The target is an Lsr2 family protein from Actinomycetes.

Target sequence: MAQKTVVETYDDVSGERIDTTIVPNPTISFAIDGVEYEIELGAKNRDKFYATFDPYTKVARRTGGRRSNRKPTGASNGSGGLSKAELSKIRDWAQENGRTAPARGRLPKELVEAYRQSNS

Starting nanobody, numbered sequentially along its chain: EVQVVESGGGLVQPGGSLRLSCAASGFTISEDLVFMGWYRQAPGNQHERVAIINRAGILDYPDSVKGRFTISRDNAKNTGYLQMNSLKSEDTAVYYCAARLLSDKKPLYWGQGTQVTVSS

Predicted complex (target, then binder):
């Protein structure tokens, strides 16, 4: 009888097991005033994490990354192979699927490939 | 060597109480933990978290034990505790202590378990 190998991951705040079929990449990287952190969060605490920052990020000036409809295409990386709308979709998908995406600059090639594979 | 060792399990009647201990060695509960948790496993089931205490001071319990179980720790003795009151037959399981350390991205450090049997 073949045994399944399962990697068990736990939420750092709650100690609950993370269902990796729902949150395939539970690690969140973030920084506060230049100090960098990593945390593993399941779906519920991931949502709470982002909701906690929402009142601040809505009023804060974003100094990196792209705004979907406000940044001219020519002002970004020269509009190469990815449109502004597609980059925004990939960042949204990454957030929804527990993947780290840079707030500014280029998206990692692996992240773009993962998005395309999950949506083909 | 990082270890947690449970003790205090046994046979009790419904409505009874037990106090489980989790002795830590190879790390300091007050300085090194992300969290310490209690988990239980009945035959044929996955681990169920029954209590958590984390570095931020959050205590949490599932509804099945809330109001009956209390997690605590004694930093001077380097020991965690689970006070279990008003025990029910449904609480029969092997109880495990587990620790998540700040210095380690690994899964939890698990104890060997202590049997709790609630039998009328």
């Amino acid at each position: 009888m073949a045994q399944k190998t399962v990697v068990e991951t736990y939420d750092d705040v709650s100690g609950e097991r993370i269902d990796t079929t729902i949150v395939p990449n539970p690690t969140i990287s973030f920084a506060i005033d230049g100090v960098e952190y990593e945390i593993e969060l399941g779906a519920k605490n991931r949502d709470k994490f982002y909701a906690t920052f929402d009142p601040y990020t809505k009023v804060a000036r974003r100094t990196g990354g792209r705004r979907s409809n406000r940044k001219p295409t020519g002002a970004s990386n020269g509009s190469g192979g990815l449109s502004k709308a597609e980059l925004s979709k990939i960042r949204d998908w990454a957030q929804e699927n527990g993947r780290t995406a840079p707030a500014r600059g280029r998206l990692p090639k692996e992240l773009v490939e993962a998005y395309r594979q999950s949506n083909s | 060597e990082v270890q947690v060792v449970e003790s205090g399990g046994g046979l009790v009647q419904p409505g009874g109480s037990l106090r489980l201990s989790c002795a830590a060695s190879g790390f300091t509960i007050s300085e090194d933990l992300v969290f310490m948790g209690w988990y239980r496993q009945a035959p044929g089931n996955q681990h169920e978290r029954v209590a958590i205490i984390n570095r931020a001071g959050i205590l949490d319990y599932p509804d099945s034990v809330k109001g009956r179980f209390t997690i605590s720790r004694d930093n001077a003795k380097n020991t965690g505790y689970l006070q279990m009151n008003s025990l029910k037959s449904e609480d029969t399981a092997v109880y495990y202590c587990a620790a998540r350390l700040l210095s380690d991205k690994k899964p939890l450090y698990w104890g060997q378990g202590t049997q709790v049997t609630v039998s009328s």

All structures and binding outcomes below are computational predictions, and none has been measured.

The first candidate carries Phe35Leu in the binder's CDR1, where the phenylalanine rests against target loop residues Asp12 and Gly15. Predicted affinity for Phe35Leu is severely compromised, and the starting design remains the reference. No reliable binding mode emerges, which suggests that leucine cannot replace the broad, flat ring against this loop.

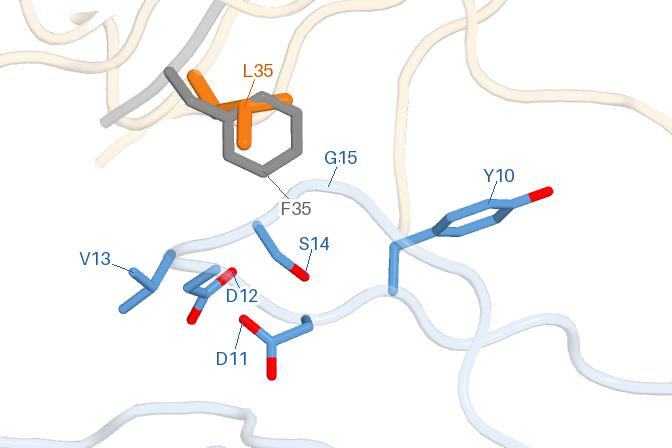
Phe35Leu, with the old side chain in gray, the new one in orange and target residues Tyr10 through Gly15 in blue. These views use one predicted model apiece and draw its polar contacts as dashes; the discussion ignores those that don't recur across predictions.

Phe35Tyr adds a hydroxyl to the ring that lies on target Asp12 and Gly15. Our model estimates that the swap diminishes binding, and it is dropped. Tyrosine keeps both contacts, so these do not explain the loss; partly burying the hydroxyl may carry a cost.

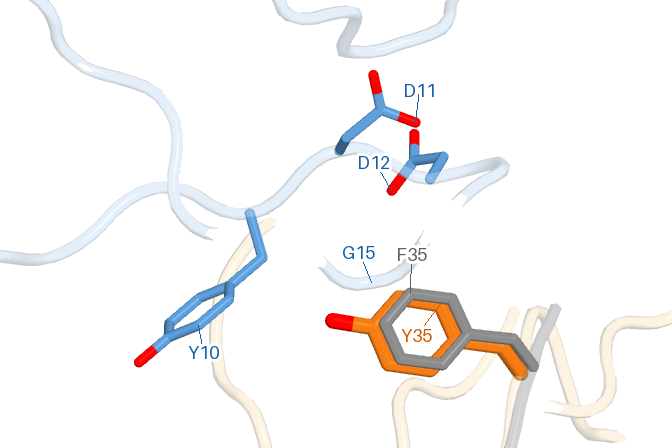
Phe35Tyr beside target Tyr10, Asp11, Asp12 and Gly15.

Leu102Phe enlarges a CDR3 residue that has no consistent contact with the target. With this swap, the complex is expected to be about as stable as before, and the reference keeps leucine. Phenylalanine also finds no lasting partner, probably because the position lies outside the interface.

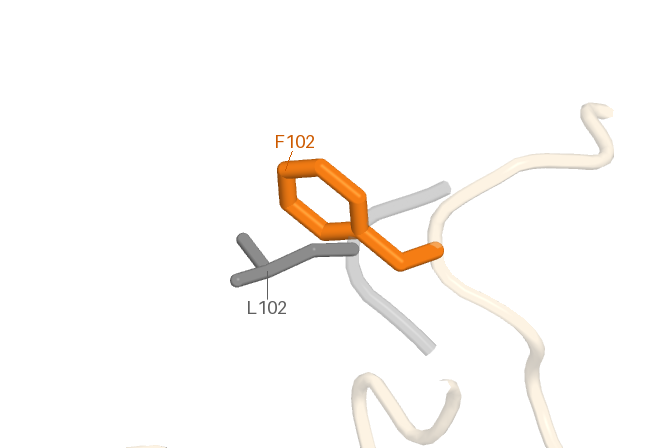
Leu102Phe, with no target residue near enough to be drawn.

Ile52Tyr replaces a CDR2 residue that sits against target Ser14. The binder bearing it is predicted to engage the target less tightly than the reference does, so isoleucine stays. Tyrosine hydrogen-bonds to the backbone of target Asp12 and Val13 and covers Val13 through Gly15. However, binder Val34 loses its contact with Asp12, and binder Asn54 its hydrogen bond to Val13. The larger ring seems to displace interactions worth more than those it adds.

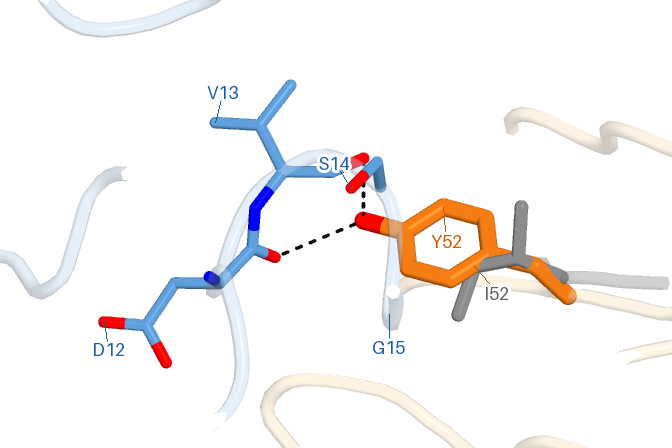
Ile52Tyr beside target Asp12 through Gly15.

Asn54Tyr changes the CDR2 residue that hydrogen-bonds to the backbone of target Val13. With this change, the complex is predicted to form far less readily, and the swap is discarded. The binder has no credible placement, perhaps because the ring cannot fit where the small amide meets the backbone.

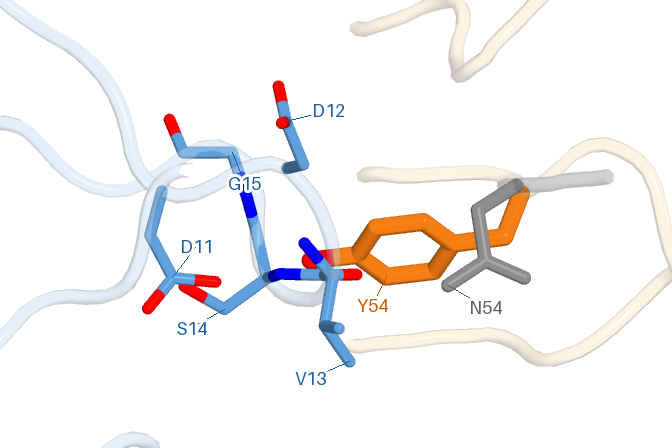
Asn54Tyr laid onto the reference pose, with target Asp11 through Gly15.

Phe35Ile puts a branched aliphatic side chain in place of the ring on target Asp12 and Gly15. Computed affinity is heavily compromised, leaving the reference unchanged. As with leucine, no dependable complex is found, so hydrophobicity alone appears insufficient here.

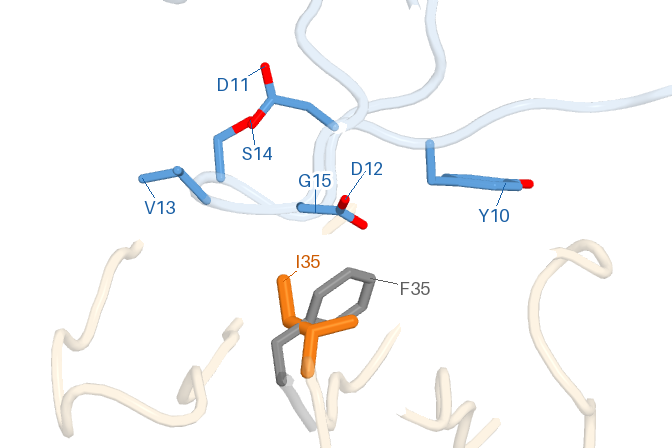
Phe35Ile beside target Tyr10 through Gly15.

Phe35Lys brings a positive charge to the same contact with target Asp12 and Gly15. Our model estimates that it greatly diminishes binding, and phenylalanine is retained. The binding geometry is unresolved. Any attraction to the aspartate apparently fails to make up for the missing ring.

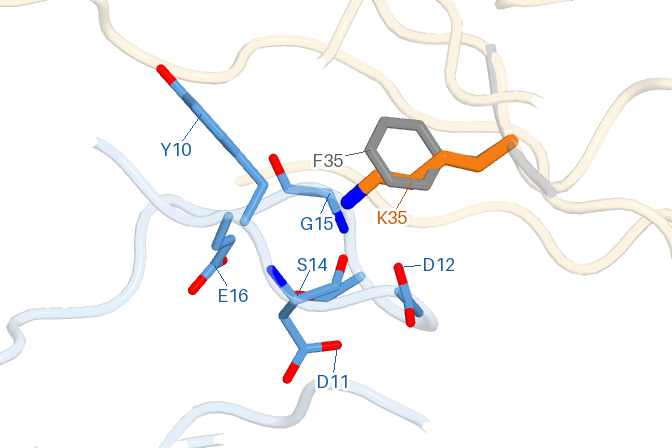
Phe35Lys laid onto the reference pose, with target residues including Tyr10, Asp12, Gly15 and Glu16.

Asn54Leu exchanges the amide bonded to the target's Val13 backbone for a nonpolar group of similar size. Assuming the binder acquires it, the complex is expected to be much less stable, so it is not adopted. No convincing arrangement results, which points to a need for the hydrogen bond as well as a suitable size.

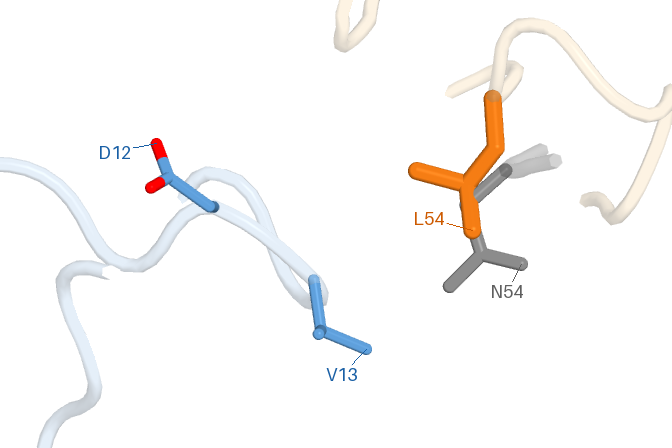
Asn54Leu beside target Asp12 and Val13.

Arg100Trp places an aromatic residue in CDR3, where arginine forms a salt bridge with target Asp12. This binder is predicted to engage the target far less tightly than the reference does and is set aside. It cannot be positioned reliably, plausibly because a bulky, neutral ring leaves the aspartate without its countercharge.

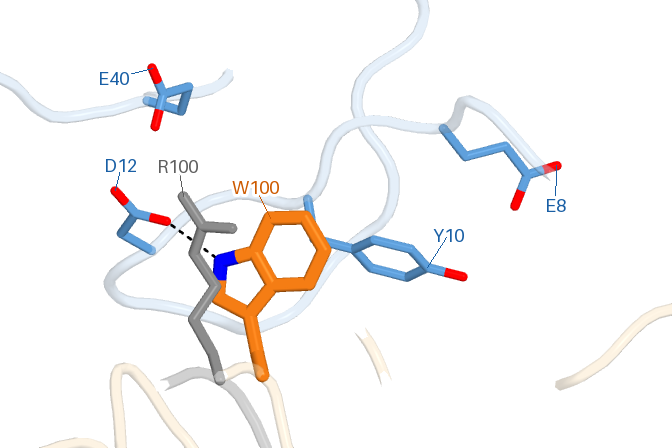
Arg100Trp beside target Glu8, Tyr10, Asp12 and Glu40.

Arg100Lys exchanges the guanidinium paired with target Asp12 for an amine. The complex is predicted to form more readily, and this candidate becomes the reference. Lysine preserves the salt bridge, while binder Phe35 gains a contact with target Tyr10. The smaller charged group may let neighboring side chains settle closer to the loop.

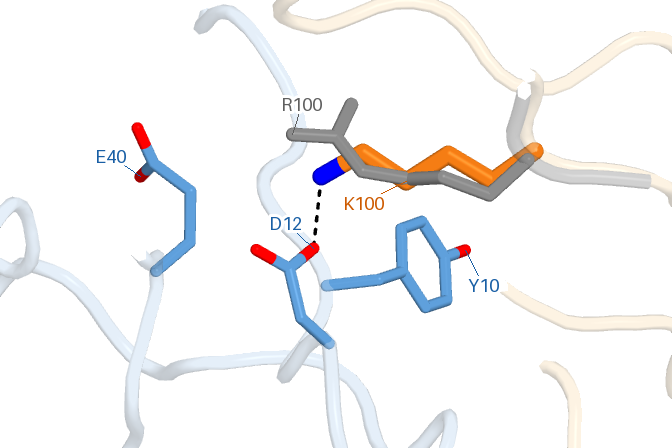
Arg100Lys beside target Tyr10, Asp12 and Glu40.

Asn54Asp, made alongside Lys100, converts the amide that bonds to the target's Val13 backbone into a carboxylate. Predicted affinity falls sharply, and asparagine stays. No trustworthy binding mode remains. Aspartate has nearly the same shape but lacks a side-chain hydrogen-bond donor, and its charge probably suits this acidic loop poorly.

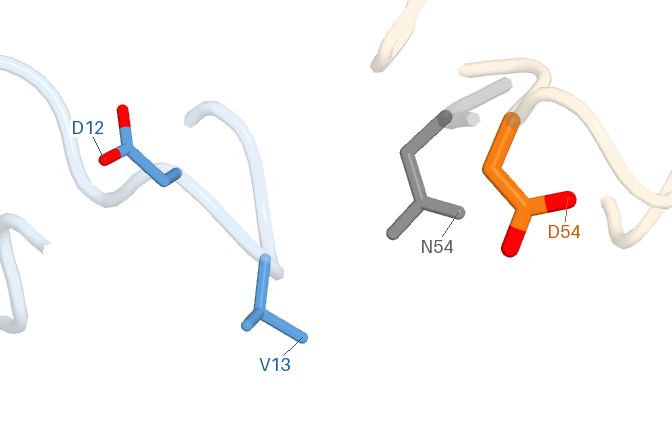
Asn54Asp beside target Asp12 and Val13.

Leu108Asp alters a CDR3 residue that lies against target Tyr10. Our model estimates that it strongly reduces binding, so the reference stands. The complex has no well-defined structure, likely because a negative charge near an acidic surface replaces a nonpolar contact with the ring.

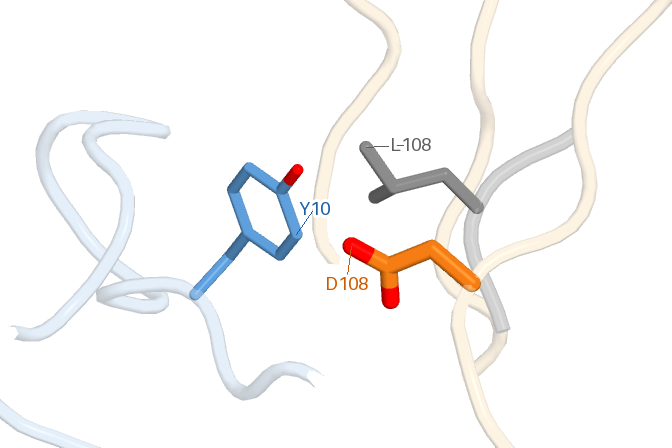
Leu108Asp beside target Tyr10.

Asn54Phe introduces a phenyl ring at the site of the hydrogen bond to target Val13. With this swap, the complex is expected to be far less stable, and it is not carried forward. As with tyrosine, no clear placement is found, consistent with excess bulk and loss of the amide.

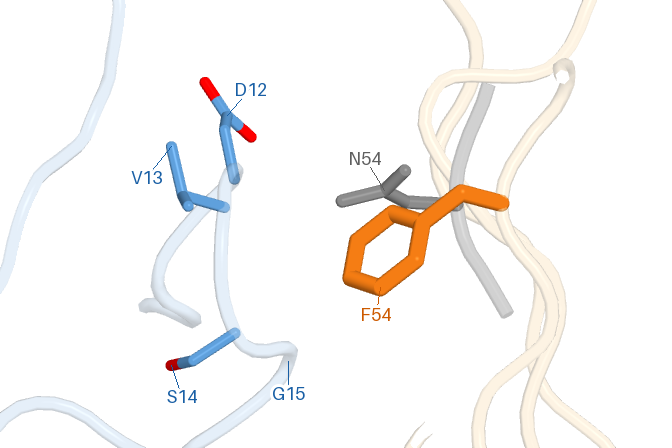
Asn54Phe beside target Asp12 through Gly15.

Leu108Ile moves the branch point of the side chain resting on target Tyr10. The binder bearing it is predicted to engage the target more tightly than the reference does, making Arg100Lys/Leu108Ile the new reference. Isoleucine still touches Tyr10, but the binder shifts. Its Lys100 gains a hydrogen bond to the Tyr10 backbone, and its Lys106 gains a salt bridge with target Asp12 and a hydrogen bond to the backbone of target Glu38, in a strand. The benefit may therefore come indirectly, through a better-seated CDR3.

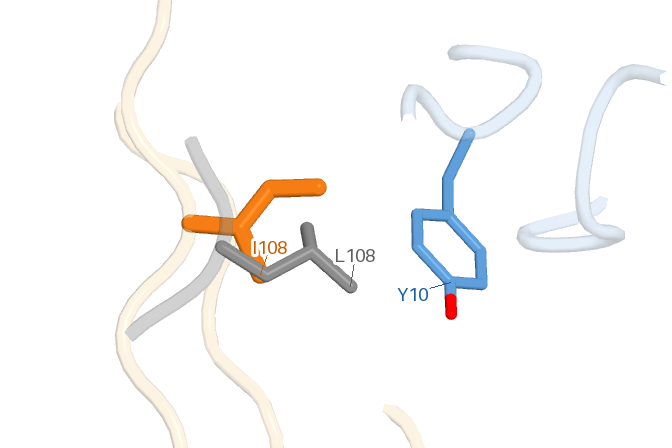
Leu108Ile beside target Tyr10, with the previous binder laid onto the new pose.

Lys106Asp reverses the charge of the CDR3 residue that links target Asp12 and the Glu38 backbone. The complex is predicted to form much less readily, and lysine is kept. Asp106 loses both interactions and lies near the like charge of target Glu40. The binder shifts, and its Lys100 loses the hydrogen bond to target Tyr10. Binder Lys105 now touches target Thr27 and Glu40 and hydrogen-bonds to the threonine, but this apparently cannot offset the repulsion and lost bonds.

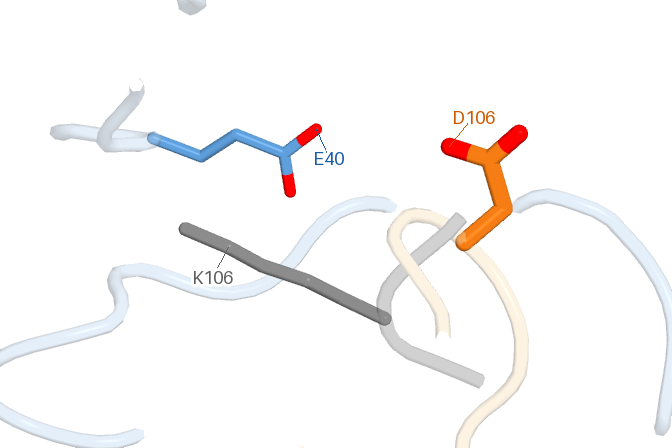
Lys106Asp beside target Glu40, with the previous binder laid onto the new pose.

Asn54Val puts a small, branched side chain where the amide bonds to the target's Val13 backbone. Modelled affinity is severely compromised, and the swap is rejected. Valine only grazes target Asp12 and Val13, again suggesting that the hydrogen bond is what this position contributes.

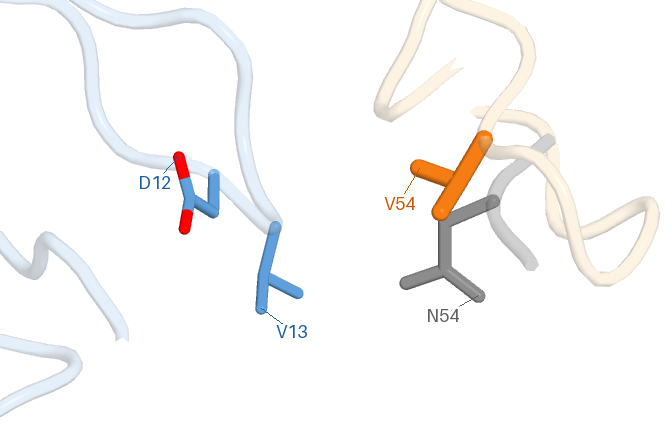
Asn54Val beside target Asp12 and Val13.

Lys100Phe replaces a residue that, in the reference, forms salt bridges with target Asp12 and Glu40 and a hydrogen bond to the Tyr10 backbone. Our model estimates that binding is greatly diminished, so lysine remains. No reliable complex emerges. As with tryptophan, a neutral ring seems unable to stand in for a cation among these carboxylates.

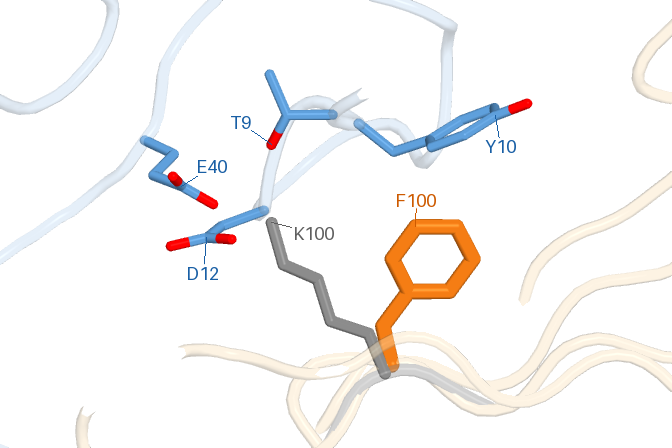
Lys100Phe laid onto the reference pose, with target Thr9, Tyr10, Asp12 and Glu40.

The best design overall is Arg100Lys/Leu108Ile. Its predicted binding is far better than that of the starting nanobody, although confidence in the modelled interface is moderate.

Final sequence: EVQVVESGGGLVQPGGSLRLSCAASGFTISEDLVFMGWYRQAPGNQHERVAIINRAGILDYPDSVKGRFTISRDNAKNTGYLQMNSLKSEDTAVYYCAAKLLSDKKPIYWGQGTQVTVSS

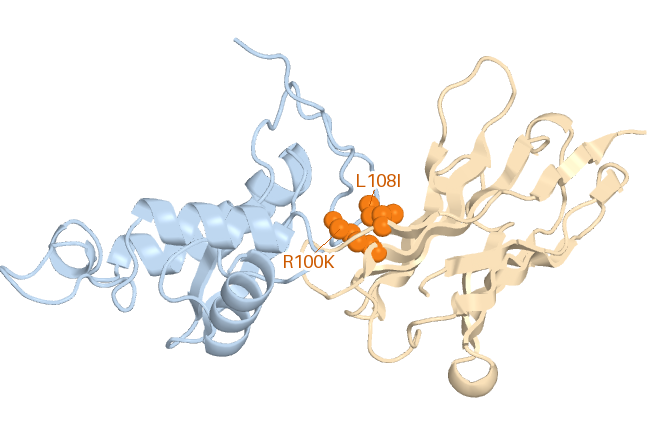
The whole final complex, with the target in pale blue, the binder in pale orange and the Lys100 and Ile108 side chains as orange spheres.

The predictions favor a binder that grips the target's acidic loop from Tyr10 to Glu16 and reaches the strand bearing Glu38 and Glu40. Positive charge suits this surface: binder Lys100 and Lys106 both pair with target Asp12, and lysine is preferred to arginine at position 100. Binder position 35 favors phenylalanine, which covers target Tyr10, Asp12 and Gly15. Position 108 favors a nonpolar side chain against Tyr10, with isoleucine ahead of leucine. In CDR2, Asn54 outperforms every replacement tried, probably through its hydrogen bond to the target backbone, and isoleucine is preferred to tyrosine at position 52.

Several unvaried binder residues complete the modelled interface. Tyr39, His47 and Trp110 contact target Tyr10, Val34 touches Asp12, and Arg49 pairs with Glu16. Tyr39 and Arg49 also hydrogen-bond to the loop's backbone.

The predictions argue against aspartate at binder positions 54, 106 and 108, aromatic rings at 52, 54 and 100, and loss of either the ring at 35 or the amide at 54. They favor keeping the chemistry of each contact while making small changes of side-chain shape in CDR3.